Redesigning a nanobody against the UPF0235 protein ENN38_01150

The nanobody covered a patch of ENN38_01150, a UPF0235 protein from Actinomycetota, formed by a helix near the end of the chain, the loop after it, a short stretch around a strand, and the amino terminus. The patch mixed hydrophobic side chains with charged ones. All structures and changes in binding described here came from computation, and none was measured.

Target sequence, possibly one domain of the protein: MLDIKEHKSGIVLPIYVQIRSSRAGISEVAKDCLKIRVCSLAKEGKANRETVKILAKLFKVPKSKISILSGETARHKRILIQDVSKDYILMILEKYVFL

Starting nanobody: QVKLEESGGGLVQAGRSLRLSCAASEHLSSLLAMGWFRQAPGKERESVAVIYMRSGEISYADSVKGRFTISRDNAKKTLYLQMNSLKPEDTAVYYCAAHSISGDSSESWGQGTQVTVSS

The two are predicted to dock like this:
Amino acid sequence: MLDIKEHKSGIVLPIYVQIRSSRAGISEVAKDCLKIRVCSLAKEGKANRETVKILAKLFKVPKSKISILSGETARHKRILIQDVSKDYILMILEKYVFL
Amino acid sequence: QVKLEESGGGLVQAGRSLRLSCAASEHLSSLLAMGWFRQAPGKERESVAVIYMRSGEISYADSVKGRFTISRDNAKKTLYLQMNSLKPEDTAVYYCAAHSISGDSSESWGQGTQVTVSS
Repeated sequence: MLDIKEHKSGIVLPIYVQIRSSRAGISEVAKDCLKIRVCSLAKEGKANRETVKILAKLFKVPKSKISILSGETARHKRILIQDVSKDYILMILEKYVFL
Repeated sequence: QVKLEESGGGLVQAGRSLRLSCAASEHLSSLLAMGWFRQAPGKERESVAVIYMRSGEISYADSVKGRFTISRDNAKKTLYLQMNSLKPEDTAVYYCAAHSISGDSSESWGQGTQVTVSS
């Protein structure tokens, strides 16, 4: 189950970041996480900035409302997205199934 | 995980109608999306109609717009495809698919049902 958790200021989204990809974007709405591709060569720094940029564009929220709660140096990350509901996140993600 | 079983396929003359059914093993409200896909011999599988459960949006392939209608019966846990004004080019194996955020698998597919439209 994609484990989107309620948070007092928004939601927590589990993601998996595939680095060194030829193109950035959503790769899969998987059972346990949202899988995204980034072009960055490392799992931190530039990859984290790319991740936040992709999520901001996807969910139409400012980058300032997106933070990494855990996994800053790991491929598996927990992302806080402020001021959105779980239902909103799922409504956006449904368009990316059957890719 | 959700299990899907298609029925209602068969051989029909062009211009006639068929209704496909897809029985699901869980409530349709627990899914992100369901849809009908088809694969003709020698061709890639293509989307026919998709319903997105959160938004309620429905997407149809251009080739079936105005002729096909996707619908559901939540009480029966069943997705339908009403196929009117059938053409020989609609001949294919039709698959039901669902994307679930619960259970063991995110994406589930039925075994398919053959639809053959004779001229």

Residues were numbered sequentially along each chain, without an antibody numbering scheme. At the outset, the binder's CDR2 loop lay against target helix residues D87, L90, M91, E94 and K95, while CDR3 reached target V29 and K31. Side chains from all three CDRs and the framework surrounded target F98. Each trial altered the running best, initially this design, and was compared with it.

Trial 1 examined L32->P and A33->V in CDR1 with S102->F in CDR3. Predicted binding was greatly diminished. Binder L32 had rested against target L90, E94 and V97, A33 had touched target F98, and S102 had grazed target M1. The variant could not be placed reliably on the target. Proline may have distorted CDR1, or the larger side chains may have lacked room.

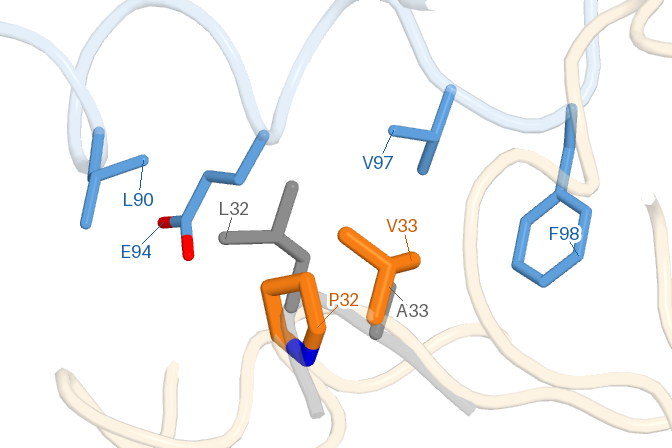
L32->P and A33->V laid onto the earlier pose beside target L90, E94, V97 and F98, with old side chains gray, new ones orange and target residues blue. Each close-up shows one of several predicted models, with close polar atoms joined by dashes; the text counts only contacts that most of the models share.

In trial 2, the Y52->W and S106->L variant was predicted to be far less able to bind. Binder Y52, in CDR2, had lain against target E94 and K95, and S106, in CDR3, against target K31. Both replacements added nonpolar bulk beside charged residues, possibly a poor fit, but no dependable model of the complex emerged.

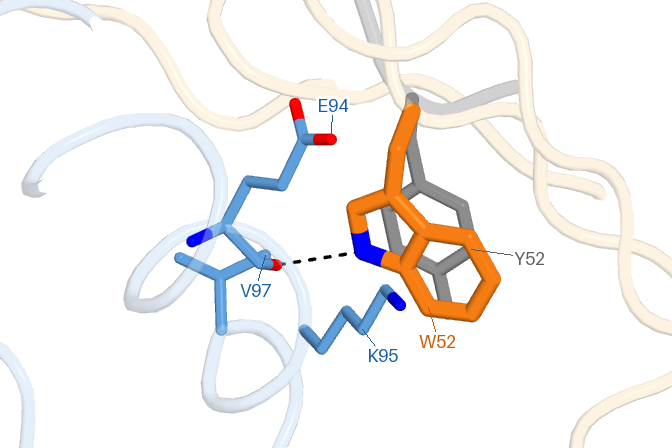
Y52->W with target E94, K95 and V97.

Trial 3 combined A33->P, Y52->F and G103->S, which worsened modelled binding sharply. Binder G103, in CDR3, had only brushed target M1 and K31. Phenylalanine preserved the ring beside target E94 and K95, whereas proline constrained the backbone beside target F98. With the binder's placement uncertain, the loss could not be blamed on the missing tyrosine hydroxyl.

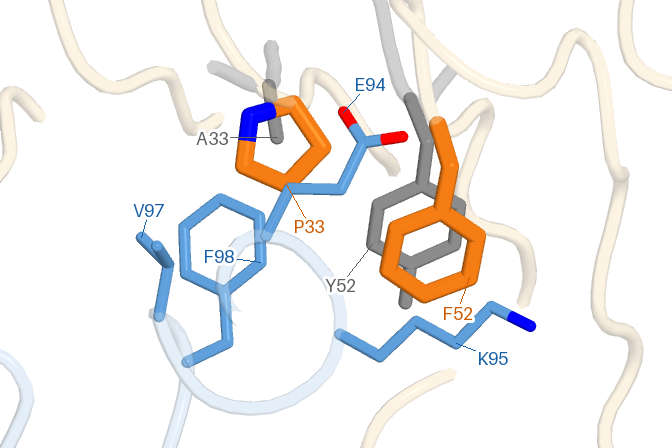
Y52->F and A33->P with target E94, K95, V97 and F98.

In trial 4, the pair Y52->L and H99->Y underperformed the running best in predicted binding. Binder H99, in CDR3, had hydrogen-bonded to the backbone of target V29 and nestled against V29, V97 and F98. The variant enlarged this ring and removed the one facing target E94 and K95. Its contacts could not be established, so either change might have been responsible.

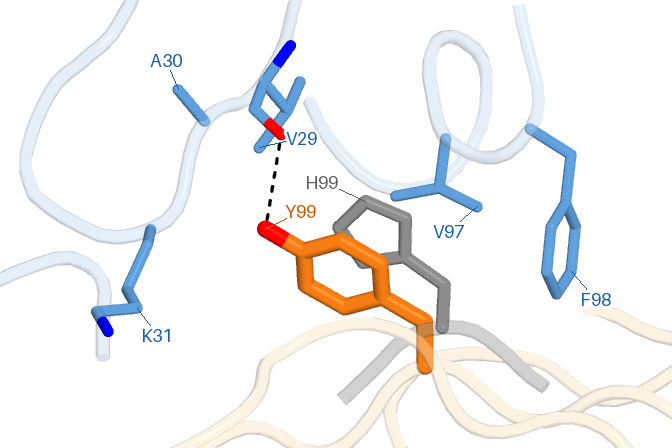
H99->Y with target V29, A30, K31, V97 and F98.

Trial 5 introduced R54->M in CDR2 and D104->E in CDR3, and the variant was predicted to bind better than the running best. Binder M54 gave up arginine's salt bridge to target D87 but lay against D87, L90, M91 and E94, keeping the backbone hydrogen bond to E94. Binder E104 kept its backbone hydrogen bond to target K31 but lost aspartate's salt bridge. Methionine may have suited the hydrophobic L90 and M91 well enough to offset the lost charge pairs, although neither substitution was tested alone. Both were carried forward.

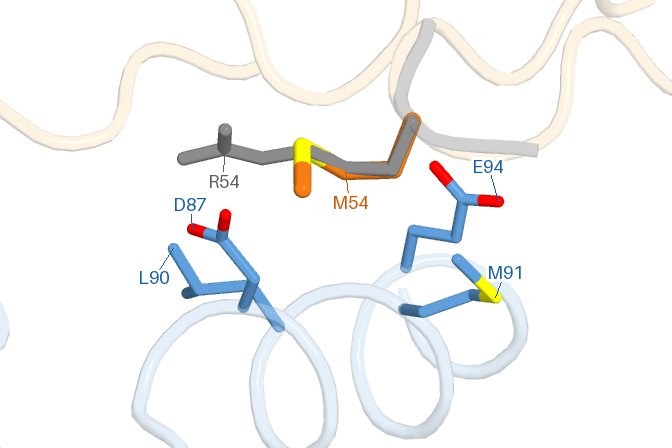
R54->M with target D87, L90, M91 and E94.

For trial 6, the calculations suggested that M54->R with I101->F left binding about unchanged. Arginine recovered the salt bridge to target D87 but lost close contact with M91 and E94. In CDR3, where I101 had made only glancing contacts, F101 spread over target M1, L2, V29, K31 and L90 and formed a hydrogen bond between its backbone and that of M1. The backbone bond to target K31 passed from binder E104 to G103. Gains and losses may have cancelled, and the running best was retained.

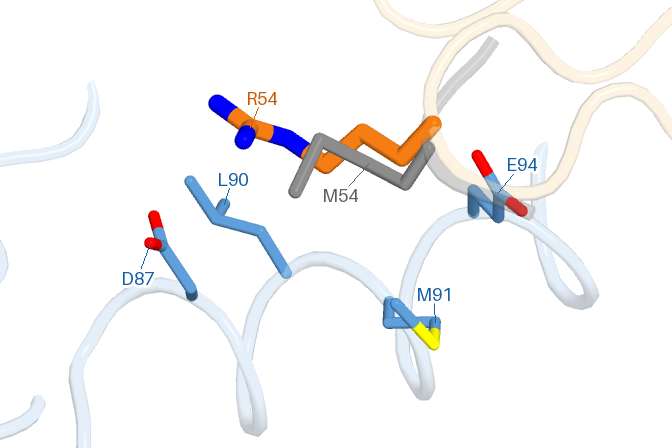
M54->R with target D87, L90, M91 and E94.

Trial 7 examined G35->Y in CDR1 with A97->R and A98->L in CDR3. Computed binding fell steeply. Binder A97 had sat against target F98, with binder G35 and A98 at the edge of contact. No trustworthy binding arrangement was found. Enlarging all these small residues plausibly filled the space that the target's ring needed.

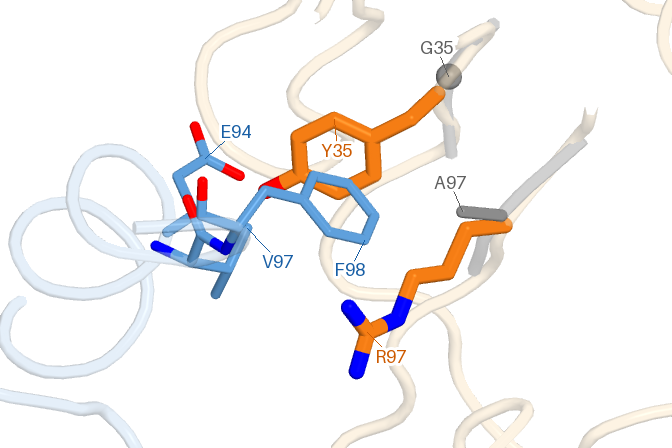
A97->R and G35->Y laid onto the earlier pose beside target E94, V97 and F98.

In trial 8, L32->R with V50->F was expected to leave the binder much less able to bind. The first put a charge where leucine had met target L90, E94 and V97. The second put a bulky ring at a CDR2 position that had touched target F98. Either could have disrupted hydrophobic packing, though the model was too uncertain to show it.

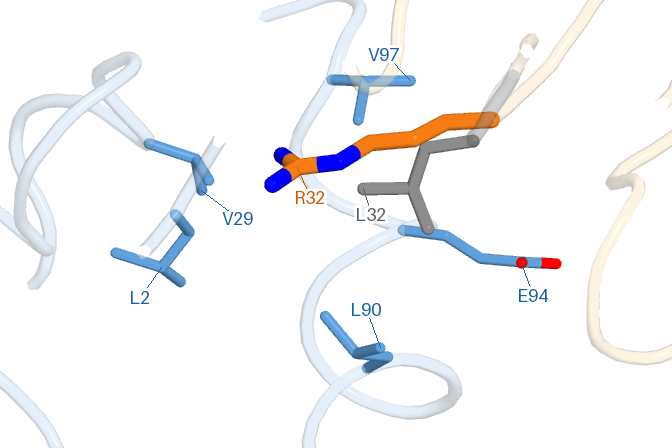
L32->R with target L2, V29, L90, E94 and V97.

Trial 9 paired Y52->H with E107->M, which made predicted binding much worse. Histidine offered a smaller, more polar ring to target E94 and K95, while methionine replaced a CDR3 glutamate that had leaned on target F98. A nonpolar neighbor seemed chemically reasonable for F98, but the complex was not modelled convincingly and the cause remained open.

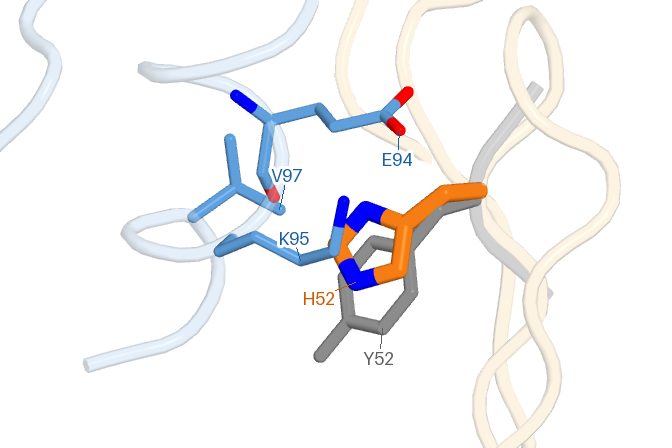
Y52->H laid onto the earlier pose beside target E94, K95 and V97.

In trial 10, the set M53->R and M54->R fell far behind the running best in computed binding. Both CDR2 methionines had made backbone hydrogen bonds to target E94, and M54 had also covered L90 and M91. The variant lacked a well-defined position on the target. Adjacent positive charges may have unsettled the loop, despite the target's acidic residues nearby.

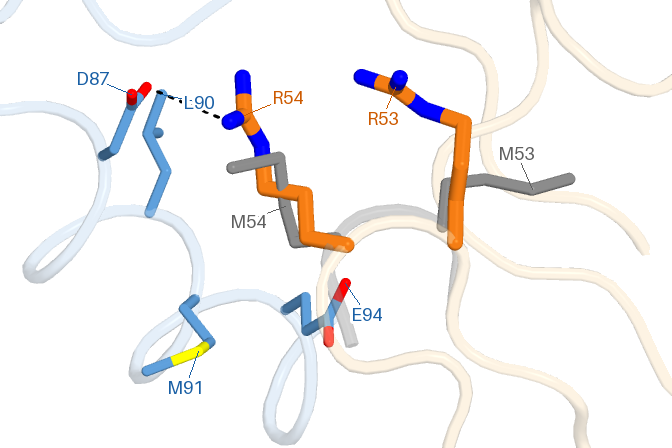
M54->R and M53->R with target D87, L90, M91 and E94.

Trial 11 made Y52->I and E104->H, and the variant was predicted to bind far worse than the running best. A branched side chain replaced the flat ring against target E94 and K95, and histidine replaced the acid near target K31. The new contacts could not be resolved. Every variant lacking binder Y52 had so far scored poorly, suggesting a need for tyrosine, but each had carried other changes.

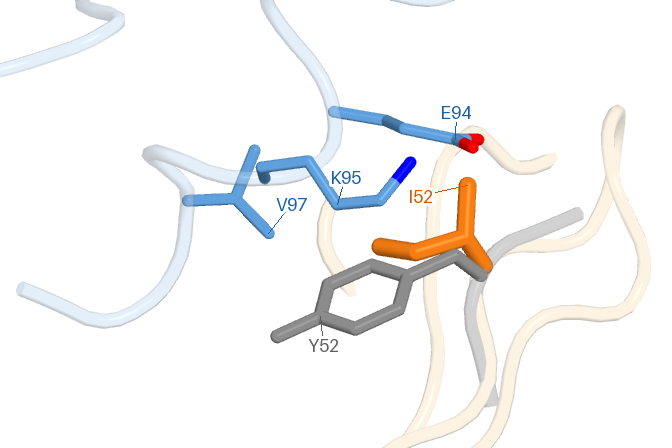
Y52->I laid onto the earlier pose beside target E94, K95 and V97.

For trial 12, modelling indicated that H99->Y, I101->L and E107->Y, all in CDR3, strengthened binding. Binder Y99 stayed against target V29 and V97, left F98, and hydrogen-bonded to the backbone of A30 instead of V29. Binder L101 settled against target L90. Binder Y107 added target V97 to the existing F98 contact and hydrogen-bonded to the backbones of V29 and V97. In CDR1, A33 closed on target F98 while L32 left target V97.

Tyrosine probably suited this region because it could cover hydrophobic side chains while bonding to exposed backbone. All three substitutions were carried forward, sharing the credit. The result also hinted that the loss in trial 4 had come from Y52->L, or from Y99 lacking these partners.

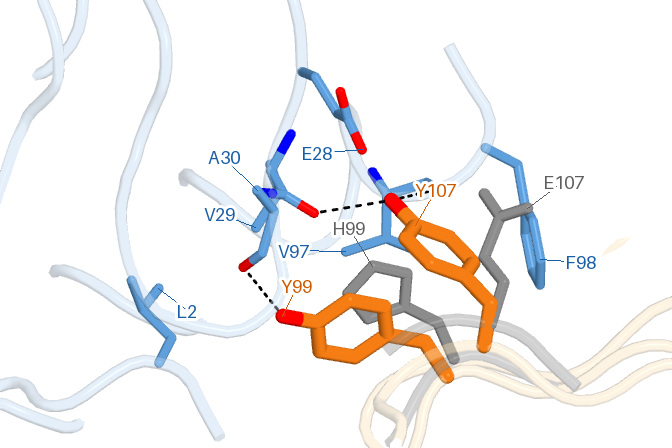
H99->Y and E107->Y with target V29, A30, V97 and F98.

Trial 13 examined S55->L in CDR2 with L101->T. Predicted binding was diminished. Binder L55 reached target M91 and kept its backbone hydrogen bond to E94, but lost the bond made by serine's hydroxyl. Binder M53 also lost its backbone bond to E94. Binder T101 still touched target L90, and S106 gained a hydrogen bond to the backbone of target M1. The poorer bonding around E94 was a likely cost, though the smaller threonine may have contributed.

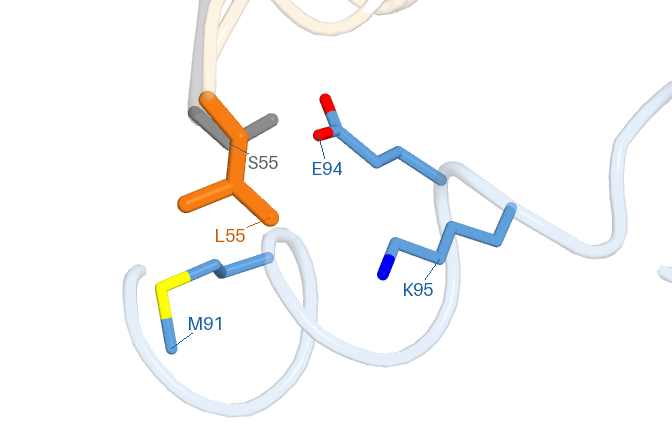
S55->L with target M91, E94 and K95.

In trial 14, the M54->R and E104->D variant was computed to be less able to bind. Arginine again formed a salt bridge with target D87 while losing packing against M91 and E94. The shorter D104 lost the backbone hydrogen bond to target K31, and binder L32 drew away from target L90. This reversal of trial 5 supported M54 and E104 as a pair in a second background.

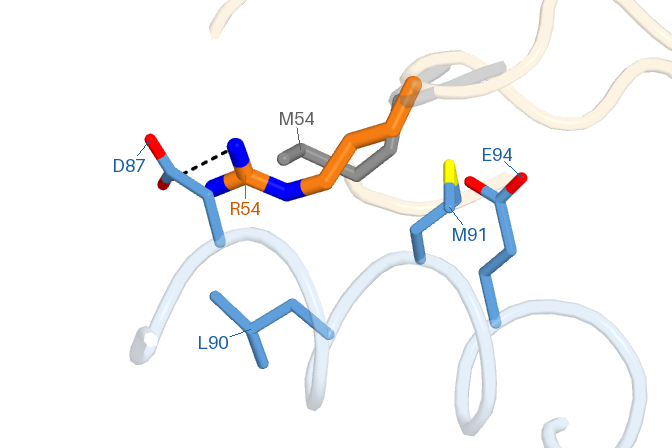
M54->R with target D87, L90, M91 and E94.

Trial 15 combined G103->L and S105->P in CDR3, which improved modelled binding. Neither new residue touched the target consistently, and G103 had only skimmed target M1. Their neighbor E104 exchanged its bond to target K31 for packing against M1 and a hydrogen bond to that residue's backbone. Binder A33 gained contact with target V97, while Y107 lost its bond to the V97 backbone. These contacts did not clearly explain the gain. Removing a glycine and adding a proline may have stiffened the loop in a useful shape. Both substitutions were carried forward.

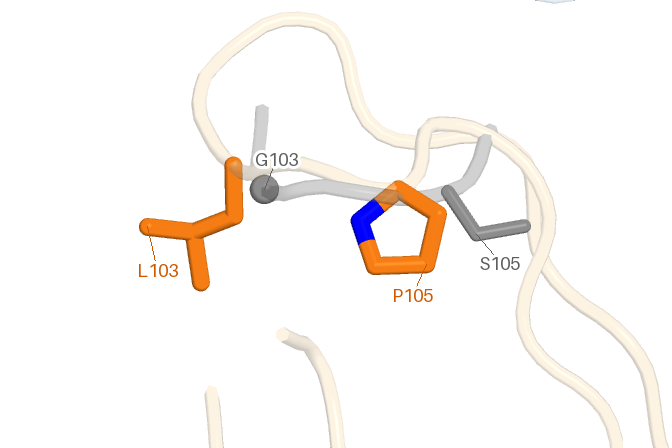
G103->L and S105->P, with no target residue close enough to be drawn.

In trial 16, the set M54->R, E57->D and Y99->H greatly underperformed the running best in predicted binding. Binder R54 paired with target D87, D57 preserved CDR2's salt bridge to target K95, and H99 bonded to the backbone of target V29 in place of A30. Binder L101 moved to target M1 and L2, and E104 touched target K31. However, packing was lost from position 54 to target M91 and E94, from 99 to V29, from L32 and L101 to L90, and from A33 to V97. This widespread loosening probably outweighed the new contacts.

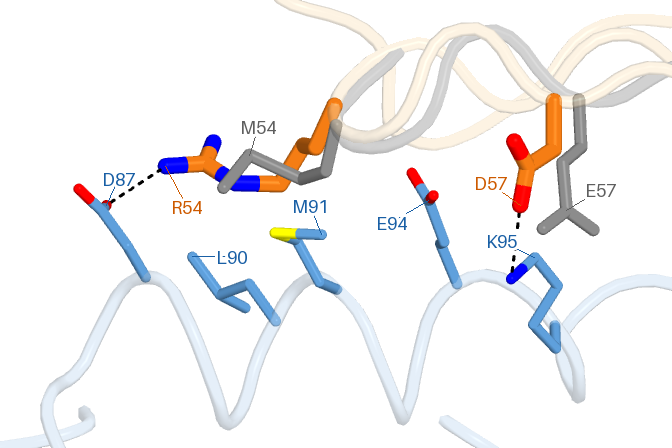
M54->R and E57->D with target D87, L90, M91, E94 and K95.

Trial 17 introduced M54->R, E104->D and Y107->N, and the variant was expected to bind much worse than the running best. Binder R54 kept the helix contacts this time and added a salt bridge to target D87, while D104 left target M1 to pair with K31. Binder N107 touched target F98 and bonded to the V97 backbone, but lacked tyrosine's packing against A30 and V97 and its bonds to the V29 and F98 backbones. Binder Y99 traded packing against target V29 for a hydrogen bond, A33 left target V97, and S106 lost its bond to the backbone of target K31. The salt bridges apparently could not compensate for a poorer CDR3 fit.

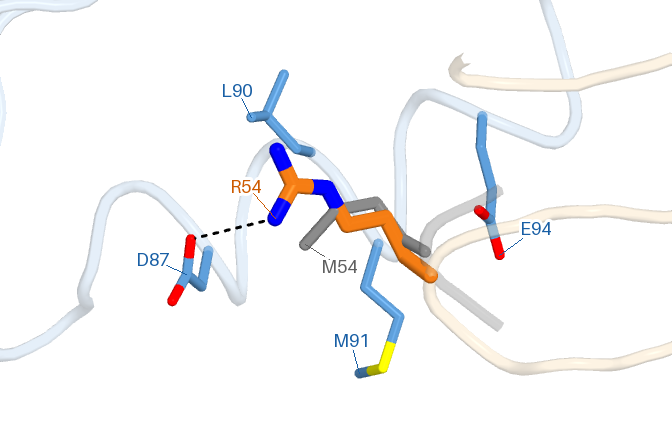
M54->R with target D87, L90, M91 and E94.

For trial 18, the calculations suggested that G35->N, Y52->Q and E57->Y weakened binding severely. Binder N35 gained contact with target F98 and Q52 still lay against E94 and K95, but Y57 lost the salt bridge to K95 and found no lasting partner. The binder shifted on the target, separating A33 from V97, loosening M54 from E94 and breaking the bond from E104 to M1. Crowding at F98, the missing ring at 52 and the lost charge could each have contributed.

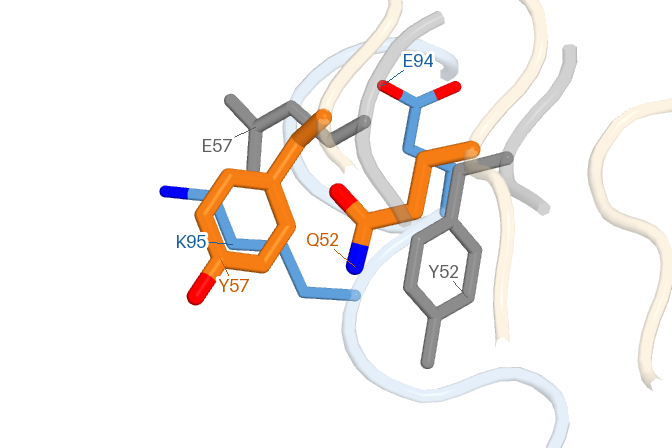
Y52->Q and E57->Y with target E94 and K95.

The overall best was the design from trial 15, carrying R54->M, H99->Y, I101->L, G103->L, D104->E, S105->P and E107->Y. It was predicted to bind far better than the starting nanobody, and its interface was modelled with confidence.

Final sequence: QVKLEESGGGLVQAGRSLRLSCAASEHLSSLLAMGWFRQAPGKERESVAVIYMMSGEISYADSVKGRFTISRDNAKKTLYLQMNSLKPEDTAVYYCAAYSLSLEPSYSWGQGTQVTVSS

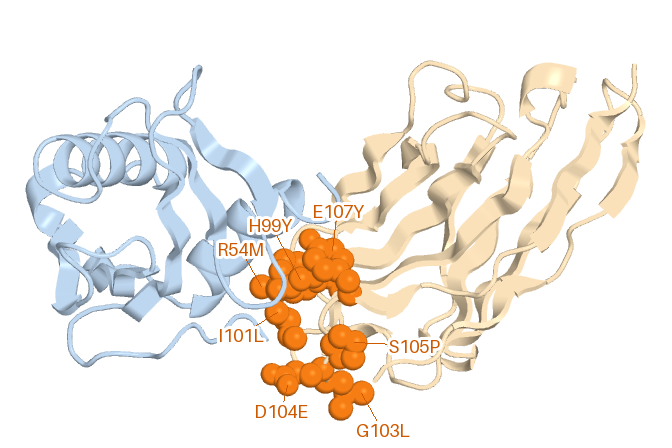
The whole final complex, with the target pale blue, the binder pale orange and side chains that differ from the start as orange spheres.

Because substitutions always came in groups, the preferences at single positions remained inferences. Along the target helix, the predictions favored hydrophobic side chains at binder 32, 54 and 101 against L90, with M54 also covering M91. Target E94 was held by the backbone of binder 53 to 55 and the S55 hydroxyl, and target K95 by an acid at 57, with Y52 lying across both. Around target F98, the predictions favored small residues at binder 33, 35 and 97, bordered by framework F37 and W109. Tyrosines at binder 99 and 107 suited target V29, A30 and V97, combining packing with bonds to the target backbone. Binder E104 and S106 engaged target M1 and K31, in a loop perhaps steadied by L103 and P105.

The predictions argued against replacing binder Y52, putting proline at 32 or 33, crowding target F98, or giving up hydrophobic contact to gain a salt bridge with D87 or K31. They favored a binder that covered the target's hydrophobic side chains closely while keeping its polar bonds to E94, K95 and the exposed backbone.